# Side-chain changes in a minibinder against the AAC/APH acetyltransferase domain

The target is the N-acetyltransferase domain of bifunctional AAC/APH from Staphylococcus warneri, an enzyme that confers aminoglycoside resistance. The site spans helices, strands and loops, and is rich in aromatic and acidic side chains, with several lysines.

Target sequence: ICIRTLIDDDFPLMLKWLTDERVLEFYGGRDKKYTLESLKKHYTEPWEDEVFRVIIEYNNVPIGYGQIYKMYDELYTDYHYPKTDEIVYGMDQFIGEPNYWSKGIGTRYIKLIFEFLKKERNANAVILDPHKNNPRAIRAYQKSGFRIIEDLPEHELHEGKKEDCYLMEYRYD

Starting minibinder, 66 residues: MSEVEEFLEEFKKLLKNGASEEEVKKLAGEFHIFMRKNFGNNYSPEEERQLDEIYDLVKILLERFQ

Modelled complex:
């Protein structure tokens, strides 16, 4: 598995992934109307703090996307996650090629990110908020060392319904 | 007024009034939460133009503190 920075030439592939209904069922929603221009705008927008936007490659084939961002005040509030002096990062990712699902690739990616954040940012924790209706992702996160720490009822609108999420946390110590 | 238009007006106020770094980061964070939940919705052409303007304003405002 190789992890590299997202570049402009990746956006046609991002569009392929984010118009595939198999992907959209679990990431974004099948009601979403993405265009090449809207994806470029969104995934290159400036951030008020640190963000890493990456492409996940398997055997030199790009198969997925990940973003890793330093936690910010509004997200601490949205997640009901207590803000302390600790260094906390959030994660959001998908494998856009369904033939690569259920092969342990997501878990391997997450563990590489855990190592990077510890080594290069001295992170104390990593958090994410999967939908409860995505048990495959939840199991992969649990295998990676995440634990469910909070219920987030009706947290996100997905395909016209307010969906429940879990808040999940990985702690280095 | 739609949520997109409200954000646009708030970002315009920050630009006009010479907002602090804290004020800019707060509104940008609120906008990021909004977009996490709403990106890809079927917006009207006017709302799409307003979103484009917001992205440009966020860039301008954040660059002041680089």
């Amino acid at each position: 598995i190789c992890i590299r920075t997202l570049i402009d030439d990746d956006f046609p592939l991002m569009l392929k992934w984010l118009t595939d209904e198999r992907v959209l069922e679990f990431y974004g929603g099948r009601d979403k109307k993405y265009t090449l221009e809207s994806l470029k705008k969104h995934y290159t927008e400036p951030w008020e703090d640190e963000v890493f936007r990456v492409i996940i490659e398997y055997n030199n084939v790009p198969i997925g996307y990940g973003q890793i961002y330093k936690m910010y005040d509004e997200l601490y509030t949205d997640y009901h996650y207590p803000k302390t002096d600790e260094i906390v990062y959030g994660m959001d990712q998908f494998i856009g090629e369904p033939n690569y699902w259920s092969k342990g690739i997501g878990t391997r990616y997450i563990k590489l990110i855990f190592e990077f954040l510890k080594k290069e940012r001295n992170a104390n924790a990593v958090i994410l908020d999967p939908h409860k209706n995505n048990p495959r992702a939840i199991r992969a996160y649990q295998k990676s060392g995440f634990r469910i720490i909070e219920d987030l009822p009706e947290h996100e609108l997905h395909e016209g319904k307010k969906e429940d999420c879990y808040l999940m946390e990985y702690r280095y110590d | 007024m739609s949520e997109v238009e409200e954000f646009l007006e708030e970002f315009k106020k920050l630009l006009k009034n010479g907002a602090s770094e804290e004020e800019v980061k707060k509104l940008a964070g609120e906008f990021h939460i909004f977009m996490r939940k709403n990106f890809g919705n079927n917006y009207s052409p006017e709302e799409e133009r307003q979103l484009d303007e917001i992205y440009d304003l966020v860039k301008i405002l954040l660059e002041r503190f680089q």

All structures and binding effects described here are computed, not measured. Each step modifies the baseline, the best design so far, and is compared with it.

## Step 1: Gly40Asp

With Gly40Asp in the binder's loop, predicted affinity decreases. Gly40 forms a backbone hydrogen bond with target Lys33, whereas the variant cannot be placed reliably. The loop may need a conformation that glycine adopts more easily. Gly40 stays.

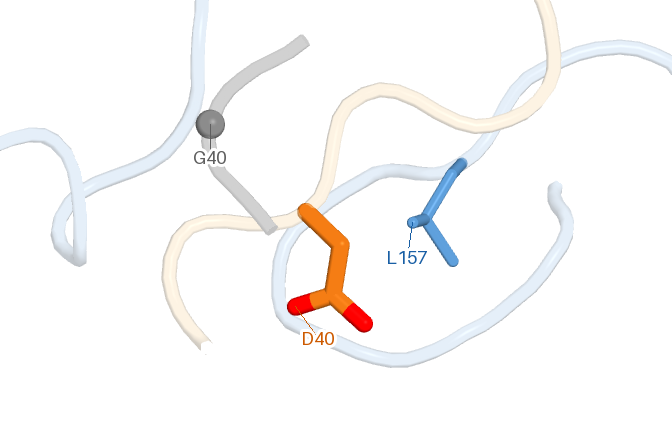
Gly40Asp near target Leu157, with the old binder overlaid on the new pose, the old side chain gray, the new one orange and target residues blue. These views use one predicted model apiece and draw its polar contacts as dashes; the description keeps to bonds found in a majority of the models.

## Step 2: His32Met

His32Met, in binder helix 2, decreases predicted affinity. The histidine rests against target Trp47, and a flexible methionine may replace that ring contact poorly, although the variant's geometry is too uncertain to tell. The change is dropped.

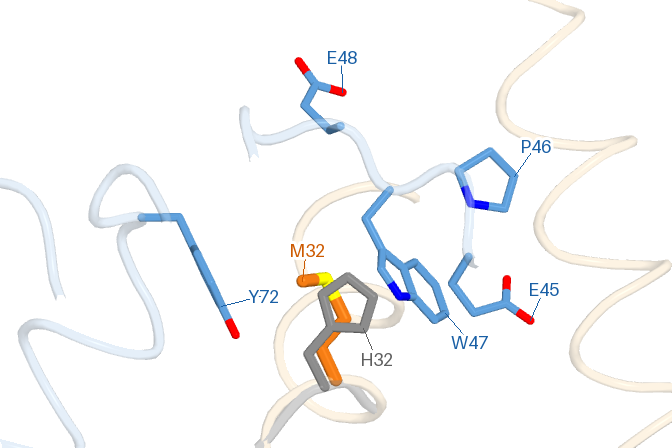
His32Met with target Glu45, Pro46, Trp47, Glu48 and Tyr72.

## Step 3: Arg36Tyr and Phe39Leu

When Arg36Tyr in helix 2 is paired with Phe39Leu in the loop, predicted affinity decreases sharply. In the baseline, Arg36 hydrogen-bonds to target Tyr69 and Tyr79, while Phe39 lies against target Tyr34, Ser38, Leu39 and His42. No dependable binding mode emerges for the variant, and the loss cannot be assigned to either change. Both are discarded.

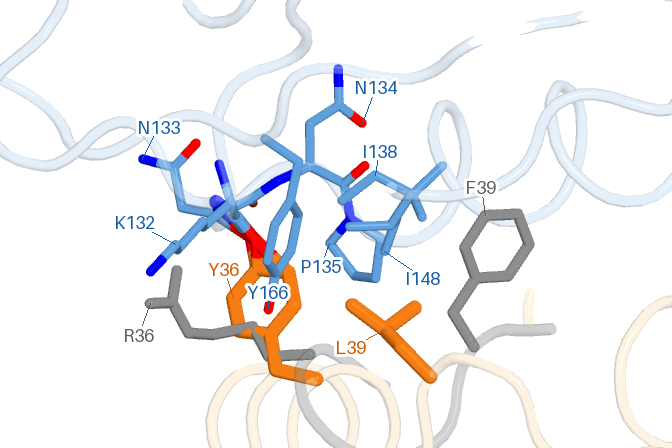
Arg36Tyr and Phe39Leu, with the old binder overlaid on the new pose, near target residues including Lys132, Pro135 and Tyr166.

## Step 4: Asn42Asp

The loop change Asn42Asp brings a large decrease in predicted affinity. Asn42 touches target Lys33, so an acid might seem suitable, yet the variant's placement is uncertain. The loop may need the amide's hydrogen-bond donor, or the largely acidic site may disfavor another negative charge. Asn42 is retained.

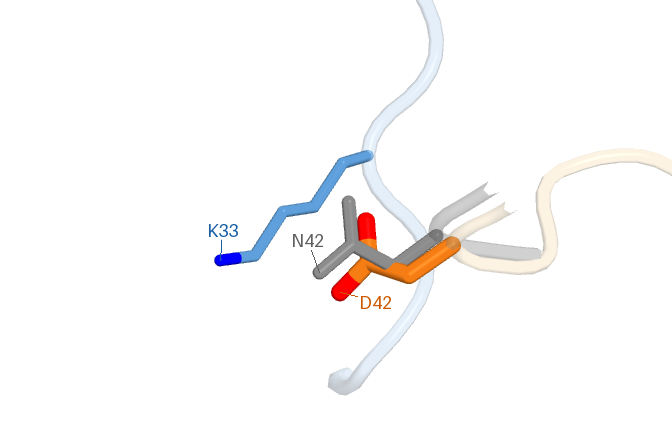
Asn42Asp beside target Lys33.

## Step 5: His32Phe and Val58Ile

Together, His32Phe and Val58Ile leave predicted affinity about the same. The binder adopts a different pose, in which Phe32 keeps the contact with target Trp47 and also reaches Tyr72 and Glu74. In binder helix 3, Val58 only grazes target Pro46, and Ile58 has no consistent partner. Neither change is kept.

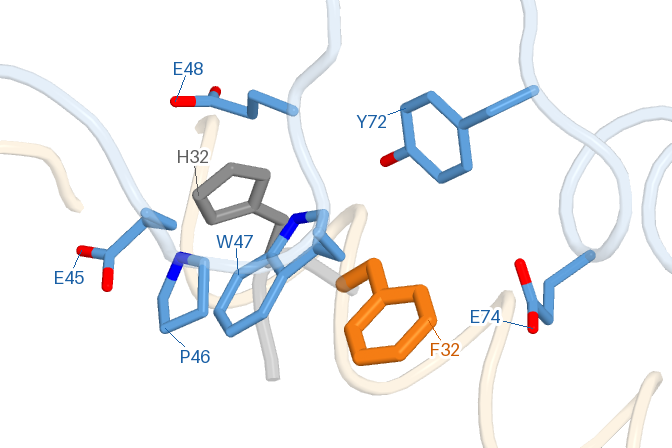
His32Phe among target residues including Trp47, Tyr72 and Glu74.

## Step 6: Arg36Trp

Arg36Trp decreases predicted affinity steeply. The arginine hydrogen-bonds to target Tyr69 and Tyr79, while the tryptophan variant has no trustworthy pose. As with tyrosine in step 3, a bulky, neutral ring probably cannot reproduce arginine's reach and charge in acidic surroundings. The baseline stands.

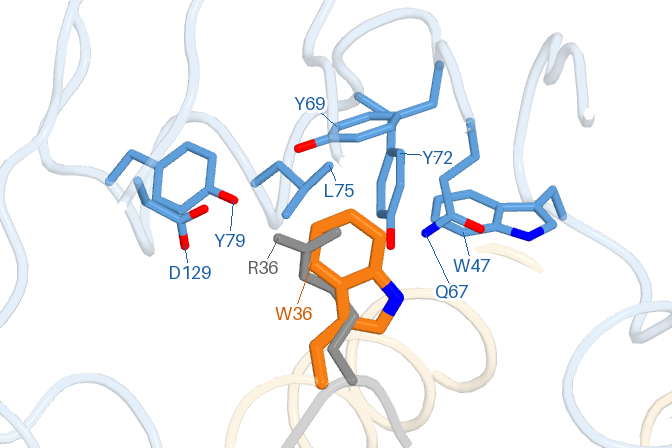
Arg36Trp with target residues including Tyr69, Tyr79 and Asp129.

## Step 7: Lys25Arg

After Lys25Arg in helix 2, predicted affinity is essentially unchanged. Both side chains lie against target Glu48, and arginine adds a hydrogen bond to its backbone, while binder Phe31 gains contact with target Trp47. These additions bring no evident benefit, and Lys25 remains.

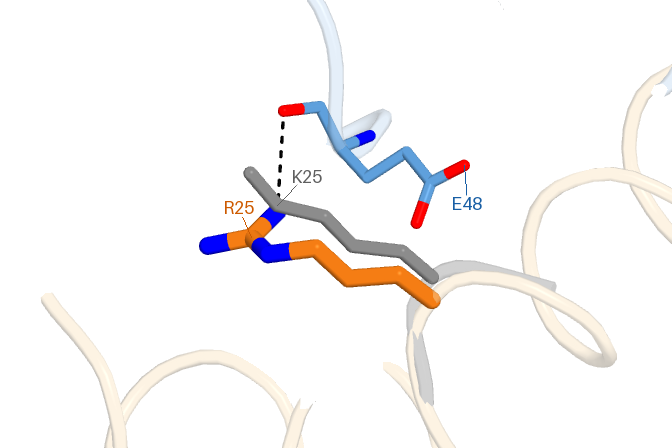
Lys25Arg beside target Glu48.

## Step 8: Lys26Phe

Lys26Phe, in helix 2, causes a large decrease in predicted affinity. Lys26 merely brushes target Glu74, and the variant cannot be positioned with confidence, so contacts do not explain the size of the loss. Removing a positive charge near an acidic surface may contribute. The change is rejected.

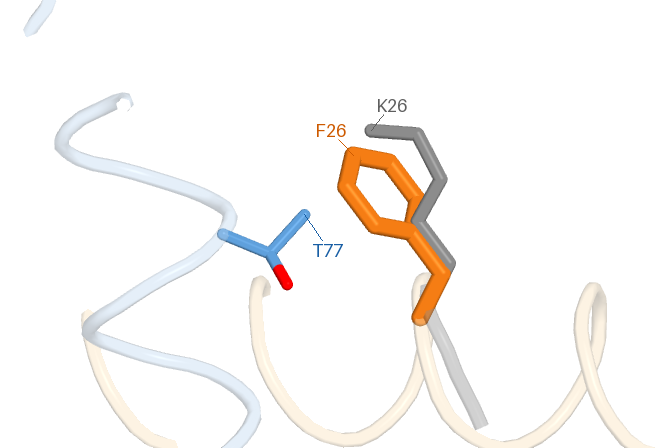
Lys26Phe near target Thr77, with the old binder overlaid on the new pose.

## Step 9: Lys37Arg and Lys59Glu

Combining Lys37Arg in helix 2 with Lys59Glu in helix 3 decreases predicted affinity. In the baseline, Lys37 forms a salt bridge with target Asp78, and Lys59 leans on target Pro46. The new arrangement is unreliable. The acids flanking that proline could repel Glu59, but neither change is tested alone, and both are dropped.

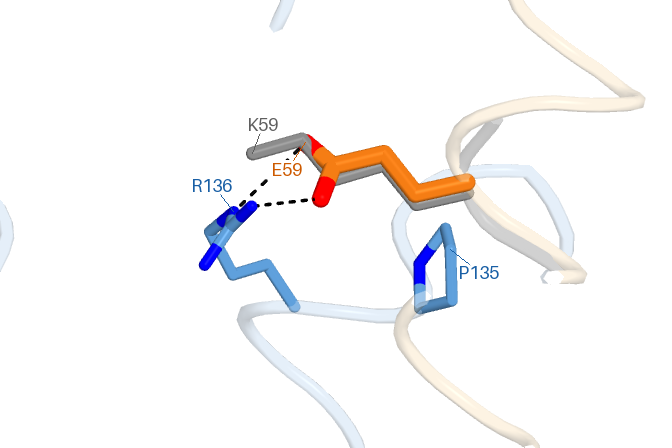
Lys59Glu near target Pro135 and Arg136, with the old binder overlaid on the new pose.

## Step 10: Ile33Val

With Ile33Val in helix 2, predicted affinity increases. Valine touches the same target residues as isoleucine, namely Tyr72, Glu74, Leu75 and Asp78, and binder Phe39 gains contact with target Tyr43. Being one carbon smaller, valine may let the helix settle more comfortably against this patch. This design becomes the baseline.

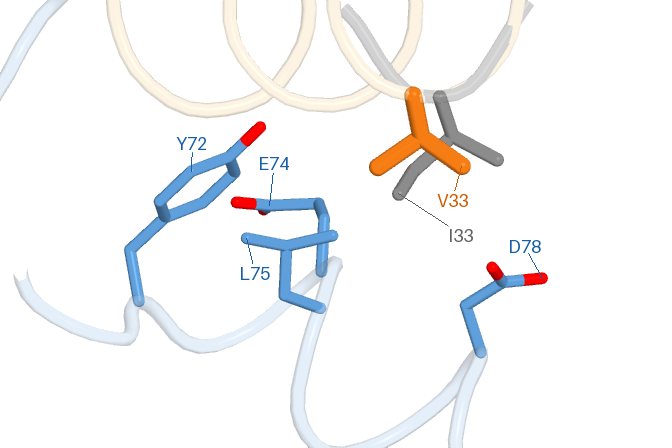
Ile33Val with target Tyr72, Glu74, Leu75 and Asp78.

## Step 11: His32Phe and Lys37Arg

His32Phe with Lys37Arg makes no appreciable difference to predicted affinity. In the new baseline, His32 both touches and hydrogen-bonds to target Trp47 and Tyr72. Phenylalanine gives up those bonds but extends its packing to target Pro46 and Glu48. Arg37 preserves the salt bridge with target Asp78 and adds a backbone hydrogen bond with Leu157.

The pose shifts: binder Arg36 pairs with target Asp129, and binder Phe39 leaves target Tyr34, Ser38 and Leu39 for Tyr27. Gains and losses may cancel, and the pair is not carried forward.

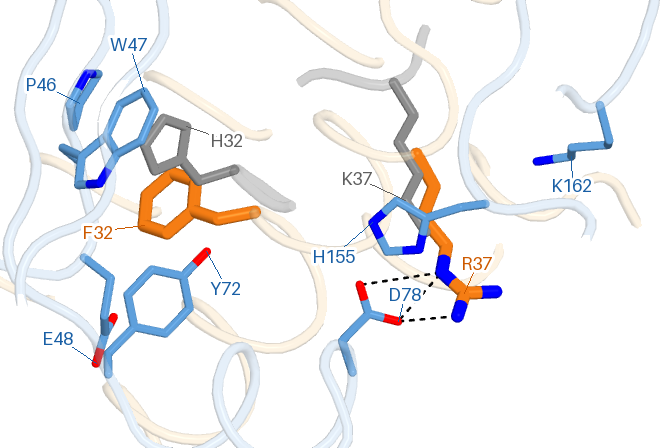
His32Phe and Lys37Arg with target residues including Trp47, Tyr72 and Asp78.

## Step 12: Asn42Phe

Asn42Phe decreases predicted affinity. Asn42 sits against target Lys33, whereas the variant has no well-defined placement. Taken with the aspartate result, this suggests that the loop prefers a small, neutral, polar side chain here. Asn42 stays.

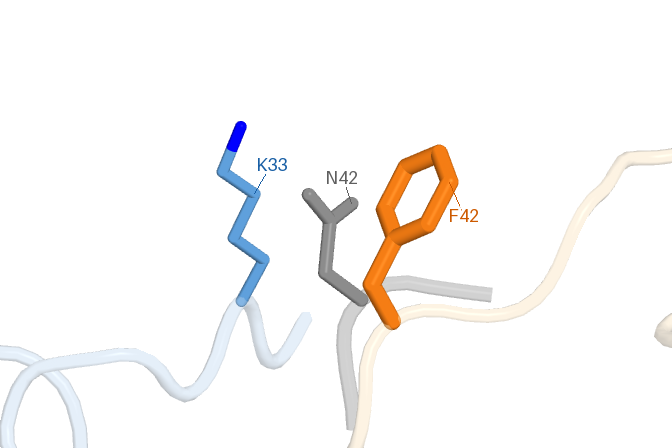
Asn42Phe beside target Lys33.

## Step 13: His32Ser

With His32Ser, predicted affinity holds roughly level. Serine keeps the hydrogen bonds to target Trp47 and Tyr72 and adds one to Glu48, but loses the packing against Tyr72. Either hydrogen bonding or an aromatic ring may suffice here, which would explain why serine and phenylalanine appear tolerated and methionine does not. The baseline keeps His32.

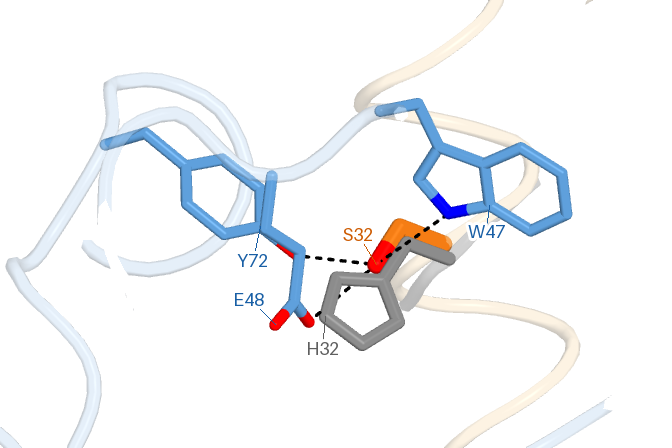
His32Ser with target Trp47, Glu48 and Tyr72.

## Step 14: Lys37Asn

Lys37Asn increases predicted affinity greatly. The salt bridge with target Asp78 becomes a hydrogen bond, and the residue's backbone now bonds to that of target Leu157. Binder His32 gains hydrogen bonds to target Glu45 and Glu48, binder Arg36 trades packing on target Tyr69 for Leu75, and binder Phe39 leaves target Tyr34 and Ser38. The benefit may come from this broader rearrangement, since the Leu157 bond also appears in step 11 without a net gain. Asn37 joins Val33 in the baseline.

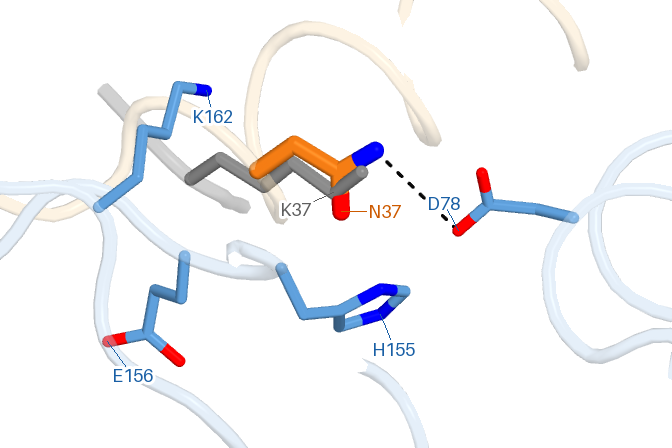
Lys37Asn with target Asp78, His155, Glu156 and Lys162.

## Step 15: Asn37Arg and Asn41Ala

When Asn37Arg is combined with the loop change Asn41Ala, predicted affinity increases. Arg37 restores the salt bridge with target Asp78 while keeping the backbone bond with Leu157. Ala41 loses the asparagine's contact with target Leu157 but retains its backbone hydrogen bond to target Lys32. Binder Tyr55 also gains contact with target Pro46. Renewed charge pairing, a less crowded loop or both could be responsible, and both changes are kept.

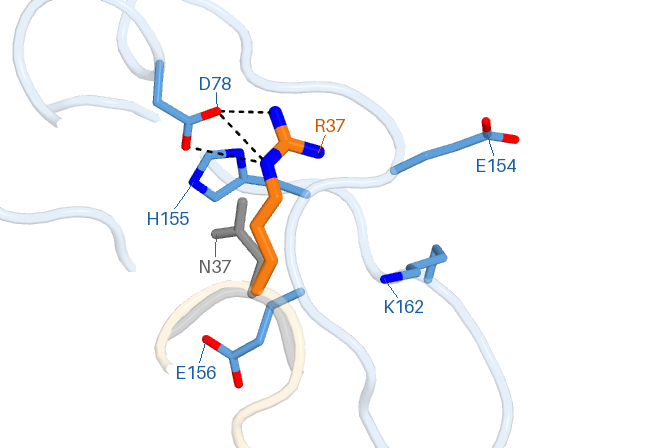
Asn37Arg with target Asp78, Glu154, His155, Glu156 and Lys162.

## The resulting design

The best design overall comes from step 15. It differs from the start by Ile33Val, Lys37Arg and Asn41Ala, and its predicted affinity is far higher, with a confidently modelled interface.

Final sequence: MSEVEEFLEEFKKLLKNGASEEEVKKLAGEFHVFMRRNFGANYSPEEERQLDEIYDLVKILLERFQ

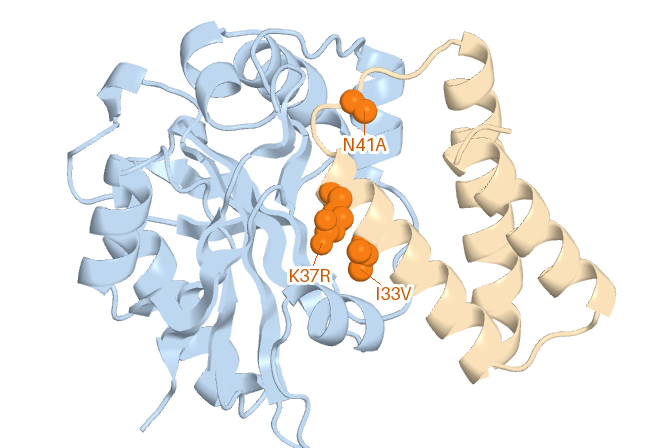
The final complex, with the target pale blue, the binder pale orange and the side chains that differ from the start as orange spheres.

## What the target wants from a binder

The predictions favor an interface centered on binder helix 2. Position 36 is best left as arginine, which in the final model hydrogen-bonds to target Tyr69 and Tyr79 and forms salt bridges with Asp92 and Asp129. Position 33 prefers valine to isoleucine against target Leu75 and its neighbors. Position 37 favors a polar partner for target Asp78, with its backbone bonded to Leu157: asparagine serves, and arginine together with binder Ala41 does better. Position 32 suits histidine beside target Trp47, with serine and apparently phenylalanine tolerated.

In the binder's loop, the models favor Gly40 and Asn42, which finally bond to the target backbone at Leu157 and at Asp31 and Lys33, respectively. Binder Phe39 rests on target Tyr27, Gly28 and Glu156. Helix 3 adds a salt bridge from Asp52 to target Lys41, while Tyr55, Val58 and Lys59 surround target Pro46, though these preferences are little explored.

The predictions disfavor aromatic residues at binder positions 26, 36 and 42, aspartate at 40 or 42, methionine at 32, and possibly glutamate at 59. Extra contacts alone do not guarantee higher predicted affinity.